User: The target is a plant peptidyl-prolyl cis-trans isomerase.

Target sequence: MSSSAAVGQVRASHILIKHQGSRRPASWKDPEGRIIKNTTRESAVSQLTVIREDIISGKSKFEDVASRISDCSSAKRGGDLGPFGRGQMQKPFEEATFALKVGEVSDIVDTDSGVHIIKRIA

Starting binder: MSIEEVRRKIRENERLLRRLKRIQSILYEIFDMLKEMKKKASGGERERLKEMMRDVNYMLDAVEEDIDITSNYLKYLRKQLREMLSQ

This is the structural model for those sequences.
């Protein structure tokens, strides 16, 4: 995917941590959901908060952490979701992403999928 | 977008959603087959089957995400169409 986005689109990467309340409490790294189904939302938020601080401080690269940790299939692409417009993502994710400056990492975003941090690429 | 363009996008995304659900069903069948094969395998073949199961789960994650995106977009487009037709 190109790093540029068309008018009305953004491009972003994200890290998703699923928890027991997630719409599908399983993922590529936890196919039967043994860990996810025993992870509270609060624990997922706490874990992601530490991850966010490590990324912002330069201790970790967003893309490397996404590849290891994210419960989304975009983990294989360093978290990169490619470009998207309005109407395509869950509303909290969409709103948070469109509010970011290019290069900025969001606060923790809560969706039906789980909890995320988002890095706007374009 | 015109009304005509919105209606076209709705039809296209309805077709896509049906295909994605068919792919998902097939992937679940493959996963179950690999799981049964793994129960009977040992050594290197068992490890190879574990890798294949991981790959199928990547595909299942991606398909479910695409189903979600497509479903949300259909809701958005249908809302847009209703608003356009009410004017």
């Amino acid at each position: 995917m190109s790093s540029s986005a068309a008018v009305g689109q953004v491009r972003a990467s994200h890290i998703l941590i699923k928890h027991q309340g997630s719409r599908r409490p399983a993922s590529w790294k936890d196919p039967e959901g043994r860990i996810i189904k025993n992870t509270t939302r609060e624990s997922a938020v706490s874990q992601l908060t530490v991850i966010r601080e490590d990324i912002i401080s330069g201790k970790s690269k967003f893309e490397d952490v996404a590849s290891r940790i994210s419960d989304c299939s975009s983990a294989k692409r360093g978290g990169d979701l490619g470009p998207f417009g309005r109407g395509q993502m869950q509303k909290p994710f969409e709103e948070a992403t469109f509010a970011l400056k290019v290069g900025e990492v969001s606060d923790i975003v809560d969706t039906d999928s789980g909890v995320h941090i988002i890095k706007r690429i374009a | 977008m015109s009304i005509e363009e919105v209606r076209r996008k709705i039809r296209e995304n309805e077709r896509l959603l049906r295909r994605l659900k068919r792919i998902q069903s097939i992937l679940y069948e493959i996963f179950d087959m690999l799981k049964e094969m793994k129960k009977k395998a040992s050594g290197g073949e068992r490890e190879r089957l574990k890798e294949m199961m991981r790959d199928v789960n990547y595909m299942l994650d991606a398909v479910e995400e695409d189903i979600d995106i497509t479903s949300n977009y259909l809701k958005y487009l249908r809302k847009q169409l209703r608003e356009m037709l009410s004017q």

Expert: All structures and binding effects here are predictions, and none of these binders has been made or tested.

User: What does Q80K do to the binder?

Expert: The variant scores about level with the starting design, which remains the parent. Neither glutamine nor lysine at this second-helix position makes steady contact with the target. Elsewhere, binder Asp68 gains a hydrogen bond to target Gln90, while binder Asp61 stops resting against target Ser73.

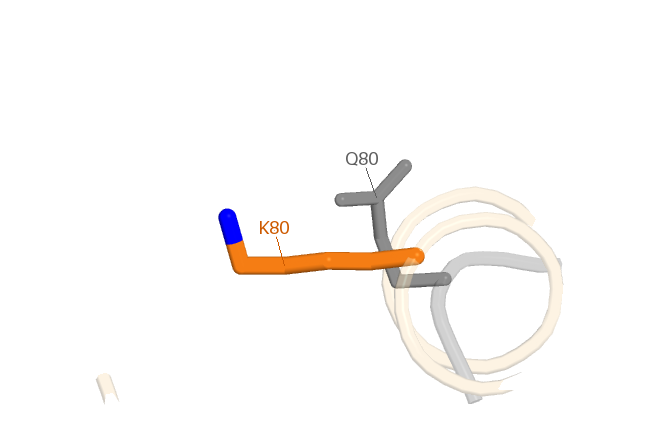
Q80K, with the old side chain gray and the new one orange; target residues, blue in close-ups, are too distant to appear here. These views use one predicted model apiece and draw its polar contacts as dashes; the text goes by what most predictions agree on, which may be fewer bonds.

User: What about R48I?

Expert: Predicted binding is essentially unchanged, so the parent stays. This second-helix site trades a positive charge for a branched hydrocarbon, but neither side chain engages the target.

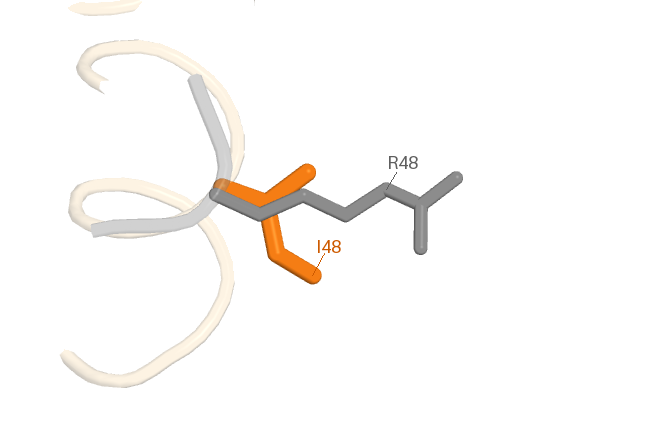
R48I, with the old binder laid onto the new pose and no target residue near enough to draw.

User: And A62E, E64A and N72D together?

Expert: The variant scores below the parent and is dropped. On the parent's second helix, Glu64 forms a salt bridge with target Arg24, Ala62 grazes target Ser73, and Asn72 brushes the target loop from Gly87 to Gln90. Removing the bridge may hurt, as may the added acids, but the variant cannot be placed reliably, so its contacts are unknown.

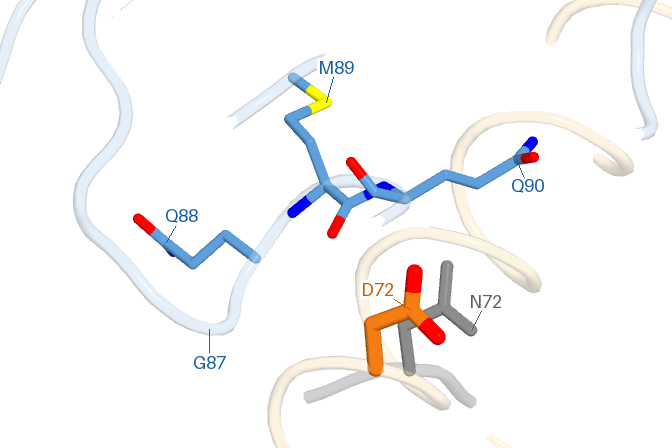
N72D beside target Gly87, Gln88, Met89 and Gln90.

User: What happens with E64K alone?

Expert: This mutation is predicted to diminish binding and is not kept. It puts a positive charge where the binder's glutamate pairs with target Arg24. Repulsion replacing attraction is a reasonable inference, although the new binding arrangement is uncertain.

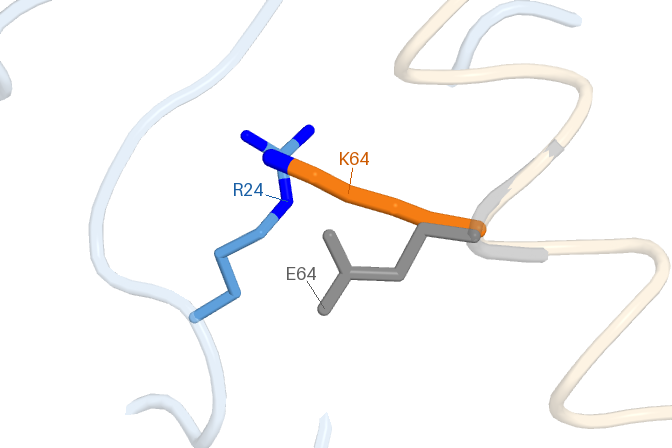
E64K near target Arg24, with the variant laid onto the parent's pose.

User: How do E4A and E65Y fare?

Expert: The modelled interaction gets much stronger, and this variant becomes the parent. Position 4, in the first helix, has no steady target contact before or after. In the second helix, Glu65 lies against target Cys72 and hydrogen-bonds to target Ser73, whereas Tyr65 rests on target Leu81 and Met89. An aromatic ring plausibly suits that hydrophobic patch, though no variant separates the two mutations.

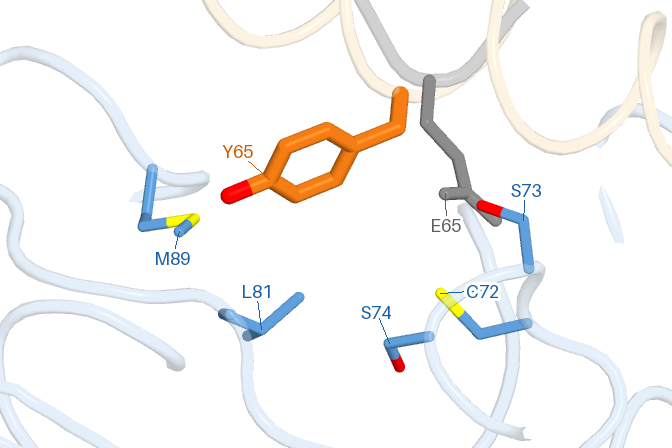
E65Y among target Cys72, Ser73, Ser74, Leu81 and Met89.

User: What does Y73N do?

Expert: It comes out behind in the prediction, so Tyr73 stays. The backbone of this second-helix tyrosine hydrogen-bonds to the backbone of target Gly87, while asparagine only skims target Gly87 and Gln88. The larger side chain may help hold the backbones together.

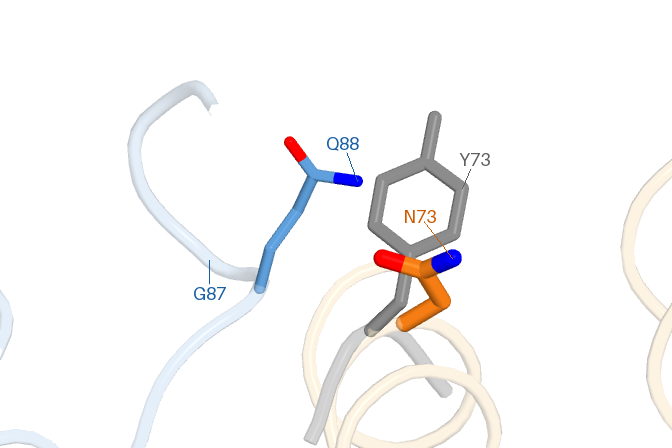
Y73N next to target Gly87 and Gln88.

User: And N57A?

Expert: This variant scores far above the parent and replaces it. Asn57, on the second helix, hydrogen-bonds to target Arg24 and the backbone of Pro31, and touches target Ser27. Alanine still sits against Pro31 and bonds to Arg24 through its own backbone. Binder Leu60 now meets Arg24, while binder Tyr28 leaves it and binder Asp61 loses a salt bridge to target Lys18. A small, helix-favoring residue may let the helix settle better against this loop.

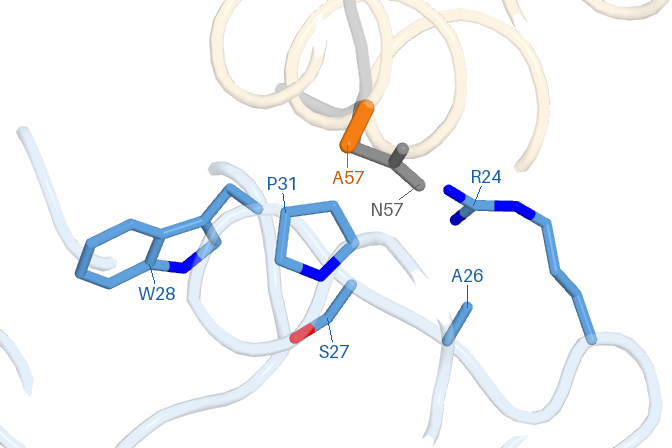
N57A with target Arg24, Ala26, Ser27, Trp28 and Pro31.

User: What about D61N, D68N and I69T?

Expert: Together they are predicted to diminish binding sharply, and the parent stands. Along its second helix, Asp61 pairs with target Arg24 and hydrogen-bonds to the backbone of target Trp28, Asp68 pairs with target Arg23, and Ile69 covers target Gln88 and Met89. Neutral amides cannot form salt bridges, and threonine offers less hydrophobic surface. Any of these could matter, and no dependable pose emerges for the variant.

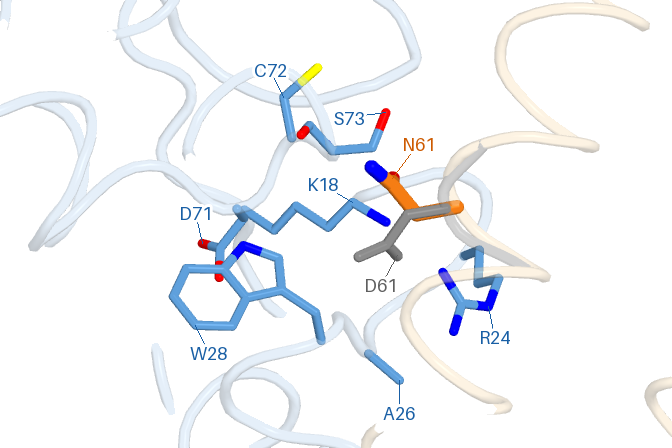
D61N laid onto the parent's pose, with target residues including Lys18, Arg24, Trp28 and Ser73.

User: How about E64R with I69R?

Expert: The modelled interaction gets weaker, so neither is kept. Binder Glu64 bridges to target Lys18 and Arg24, whereas Arg64 sits near the like charge of target Arg23. Binder Arg69 hydrogen-bonds to target Gln88 and the Pro83 backbone but gives up isoleucine's contact with Met89. The new bonds apparently do not offset the lost charge pairing and packing.

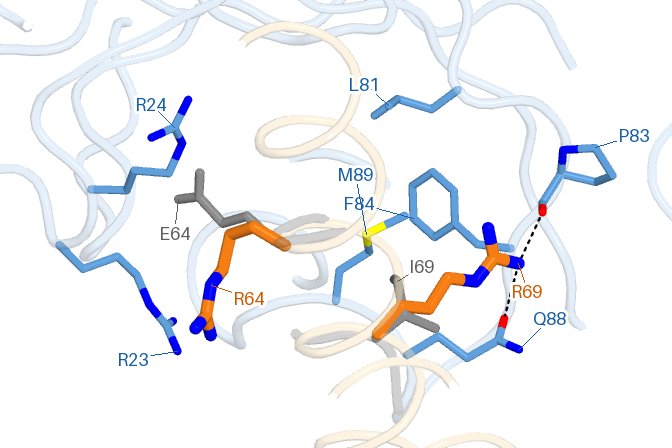
I69R and E64R with target residues including Arg23, Arg24, Pro83, Gln88 and Met89.

User: What do K38Y and D68L do?

Expert: The pair scores below the parent and is set aside. In the first helix, Lys38 forms a salt bridge with target Glu32, despite lying near target Arg34; tyrosine makes no lasting contact. Binder Leu68 still touches target Gln90 but loses aspartate's hydrogen bond to it and the bridge to target Arg23. Either lost charge pair could contribute.

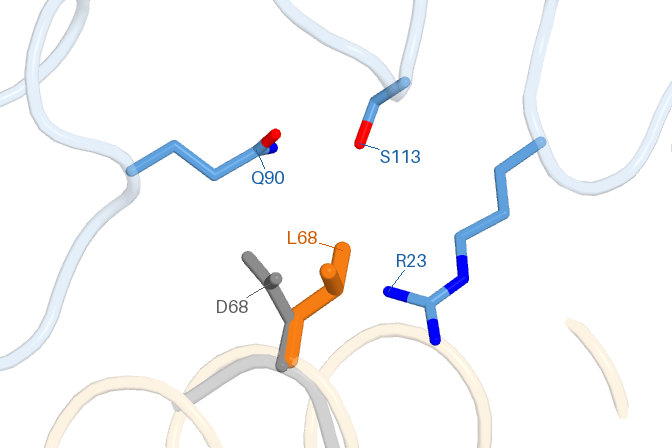
D68L with target Arg23, Gln90 and Ser113.

User: And F31L, I67M and I69V?

Expert: The prediction is about even, and the parent is retained. First-helix Phe31 lies against target Pro31 and Glu32, while leucine only grazes the proline. Binder position 67 stays out of contact, and Val69 meets target Gln88 and Met89 as isoleucine does. These swaps among hydrophobic residues seem tolerated as a set.

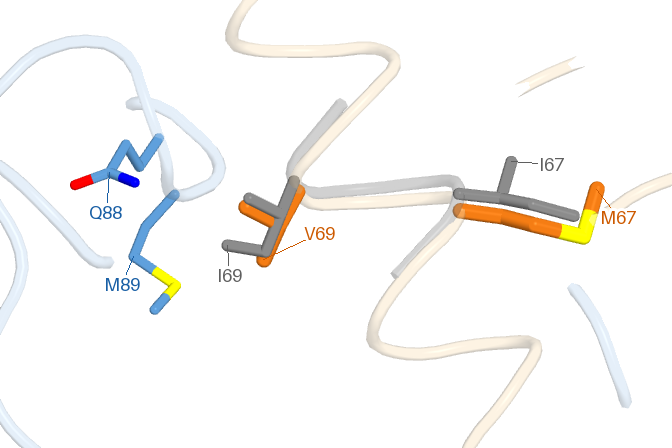
I69V and I67M with target Gln88 and Met89.

User: What about Y28L, E64Y and N72R?

Expert: This variant comes out behind in the prediction and is discarded. First-helix position 28 loses only a faint touch on target Arg24. Binder Tyr64 rests on that arginine but lacks glutamate's salt bridges. Binder Arg72 keeps asparagine's hydrogen bond to the target Gln88 backbone and covers more of that loop, yet approaches target Arg23. A poorer charge match may outweigh the extra packing.

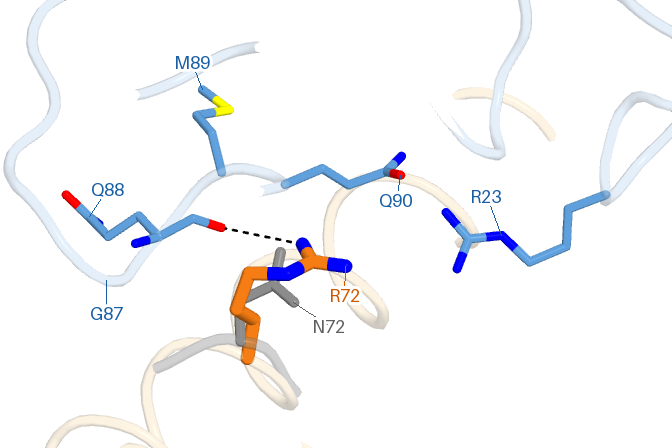
N72R with target Arg23 and Gly87 through Gln90.

User: How do A57W, L60I and I69N fare?

Expert: They score far below the parent, which stays. Binder Trp57 reaches beyond alanine's footprint, covering target Ala26, Ser27 and Trp28 as well as Pro31. Meanwhile, binder Ile60 scarcely reaches target Arg24, and Asn69 scarcely reaches target Gln88 and Met89. Bulk at 57 might disturb how the helix sits, but the other mutations could cause those losses themselves.

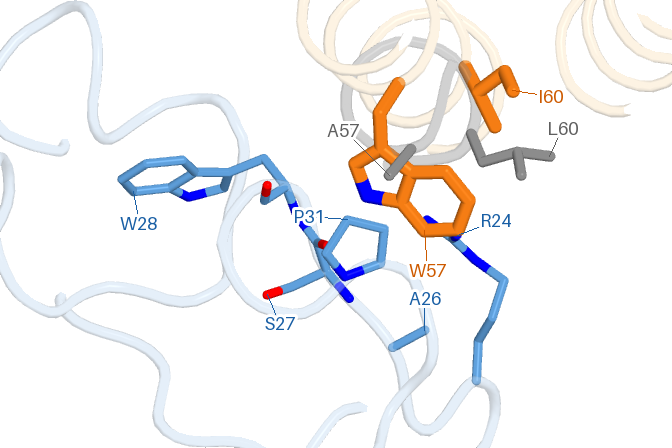
A57W and L60I with target Arg24, Ala26, Ser27, Trp28 and Pro31.

User: What happens with Y58L and D68Q?

Expert: The modelled interaction gets much weaker, and both are dropped. On the second helix, Leu58 touches target Trp28, Ser73 and Lys76 as tyrosine does, though without a broad ring. Binder Gln68 hydrogen-bonds to target Gln90 and Ser113 but forfeits the salt bridge to Arg23. The missing charge, the missing ring or both may be responsible.

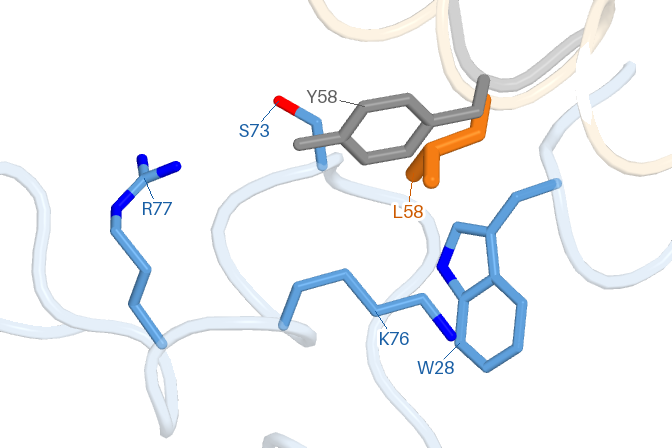
Y58L with target Trp28, Ser73, Lys76 and Arg77.

User: And L60E with D61Y?

Expert: The pair comes out far behind in the prediction and is not adopted. Binder Glu60 loses leucine's contact with target Arg24. Binder Tyr61 lies along target Ala26, Ser27 and Trp28, without aspartate's Arg24 bridge or its bond to the Trp28 backbone. Binder Phe31 and Lys38 also lose target Glu32, suggesting a disturbance that spreads to the first helix.

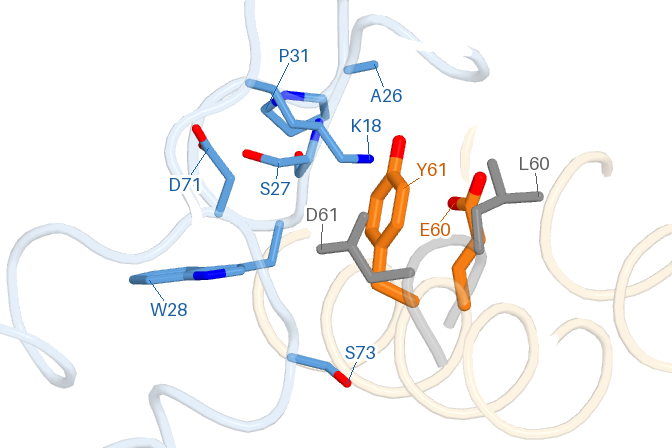
D61Y and L60E with target residues including Lys18, Ala26, Ser27 and Trp28.

User: What do K38I and A62H do?

Expert: They are predicted to diminish binding, so the parent holds. Binder Ile38 cannot keep lysine's bridge to target Glu32, and His62 adds just a glancing touch on target Arg77 to alanine's on Ser73. Binder Leu60 and Asp68 also slip from target Arg24 and Gln90, respectively. The histidine appears to offer little in return.

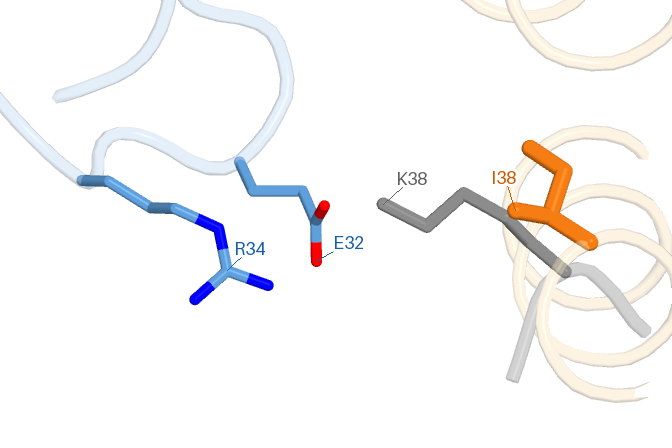
K38I with target Glu32 and Arg34.

User: How about L60Y and Y73L?

Expert: The variant scores far below the parent and is left behind. Binder Tyr60 still leans on target Arg24, and Leu73 keeps the backbone bond to target Gly87, so the local contacts do not explain the drop. Elsewhere, binder Asp61 loses target Ser73 and Asp68 loses target Gln90, perhaps reflecting a shifted helix.

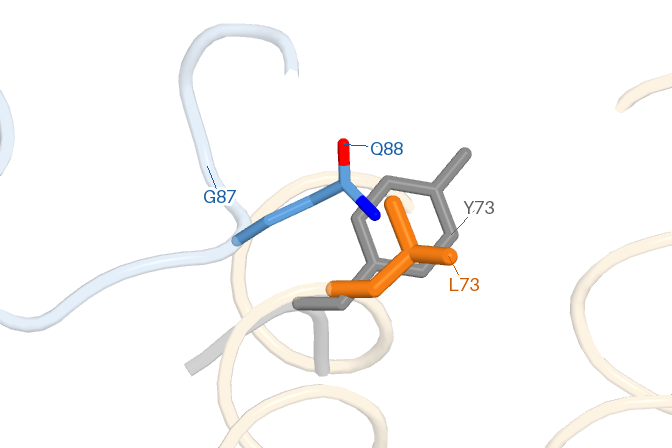
Y73L with target Gly87 and Gln88.

User: And K50E, T70A and L74I?

Expert: These are predicted to boost binding, and the variant becomes the parent. None of these second-helix positions steadily touches the target before or after. Binder Arg54 gains contact with target Pro31, but the contacts give no clear explanation, and no single mutation can be credited.

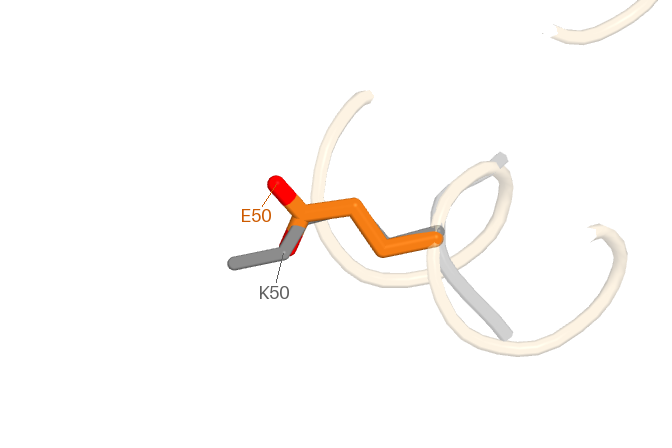
K50E, with no target residue close enough to draw.

User: Which design is best overall?

Expert: The one carrying E4A, K50E, N57A, E65Y, T70A and L74I. It scores far above the start, and its interface is predicted with confidence.

Its sequence: MSIAEVRRKIRENERLLRRLKRIQSILYEIFDMLKEMKKKASGGERERLEEMMRDVAYMLDAVEYDIDIASNYIKYLRKQLREMLSQ

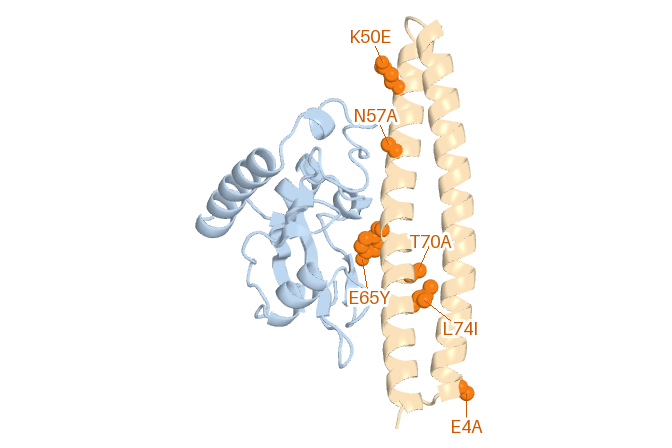
The whole final complex, with the target pale blue, the binder pale orange and side chains that differ from the start as orange spheres.

User: What does this target want from a binder?

Expert: The predictions favor an acidic stripe on the binder's second helix: Asp61, Glu64 and Asp68, facing the target's Lys18, Arg23 and Arg24. Every variant that replaces one of these falls behind, although only Glu64 is changed alone. On the first helix, they appear to favor positive Lys38 opposite target Glu32.

Around those charges, they favor a small alanine at binder position 57 against target Pro31, aromatic Tyr65 on target Leu81 and Met89, and Tyr73 beside target Gly87. Combined mutations also support keeping binder Tyr58 by target Trp28, Leu60 by target Arg24, and isoleucine or valine at 69 by target Met89.

They argue against neutralizing the acidic stripe, placing positive charges near the target's Arg23 and Arg24, and, more tentatively, adding bulk at binder position 57 or polarity at 69.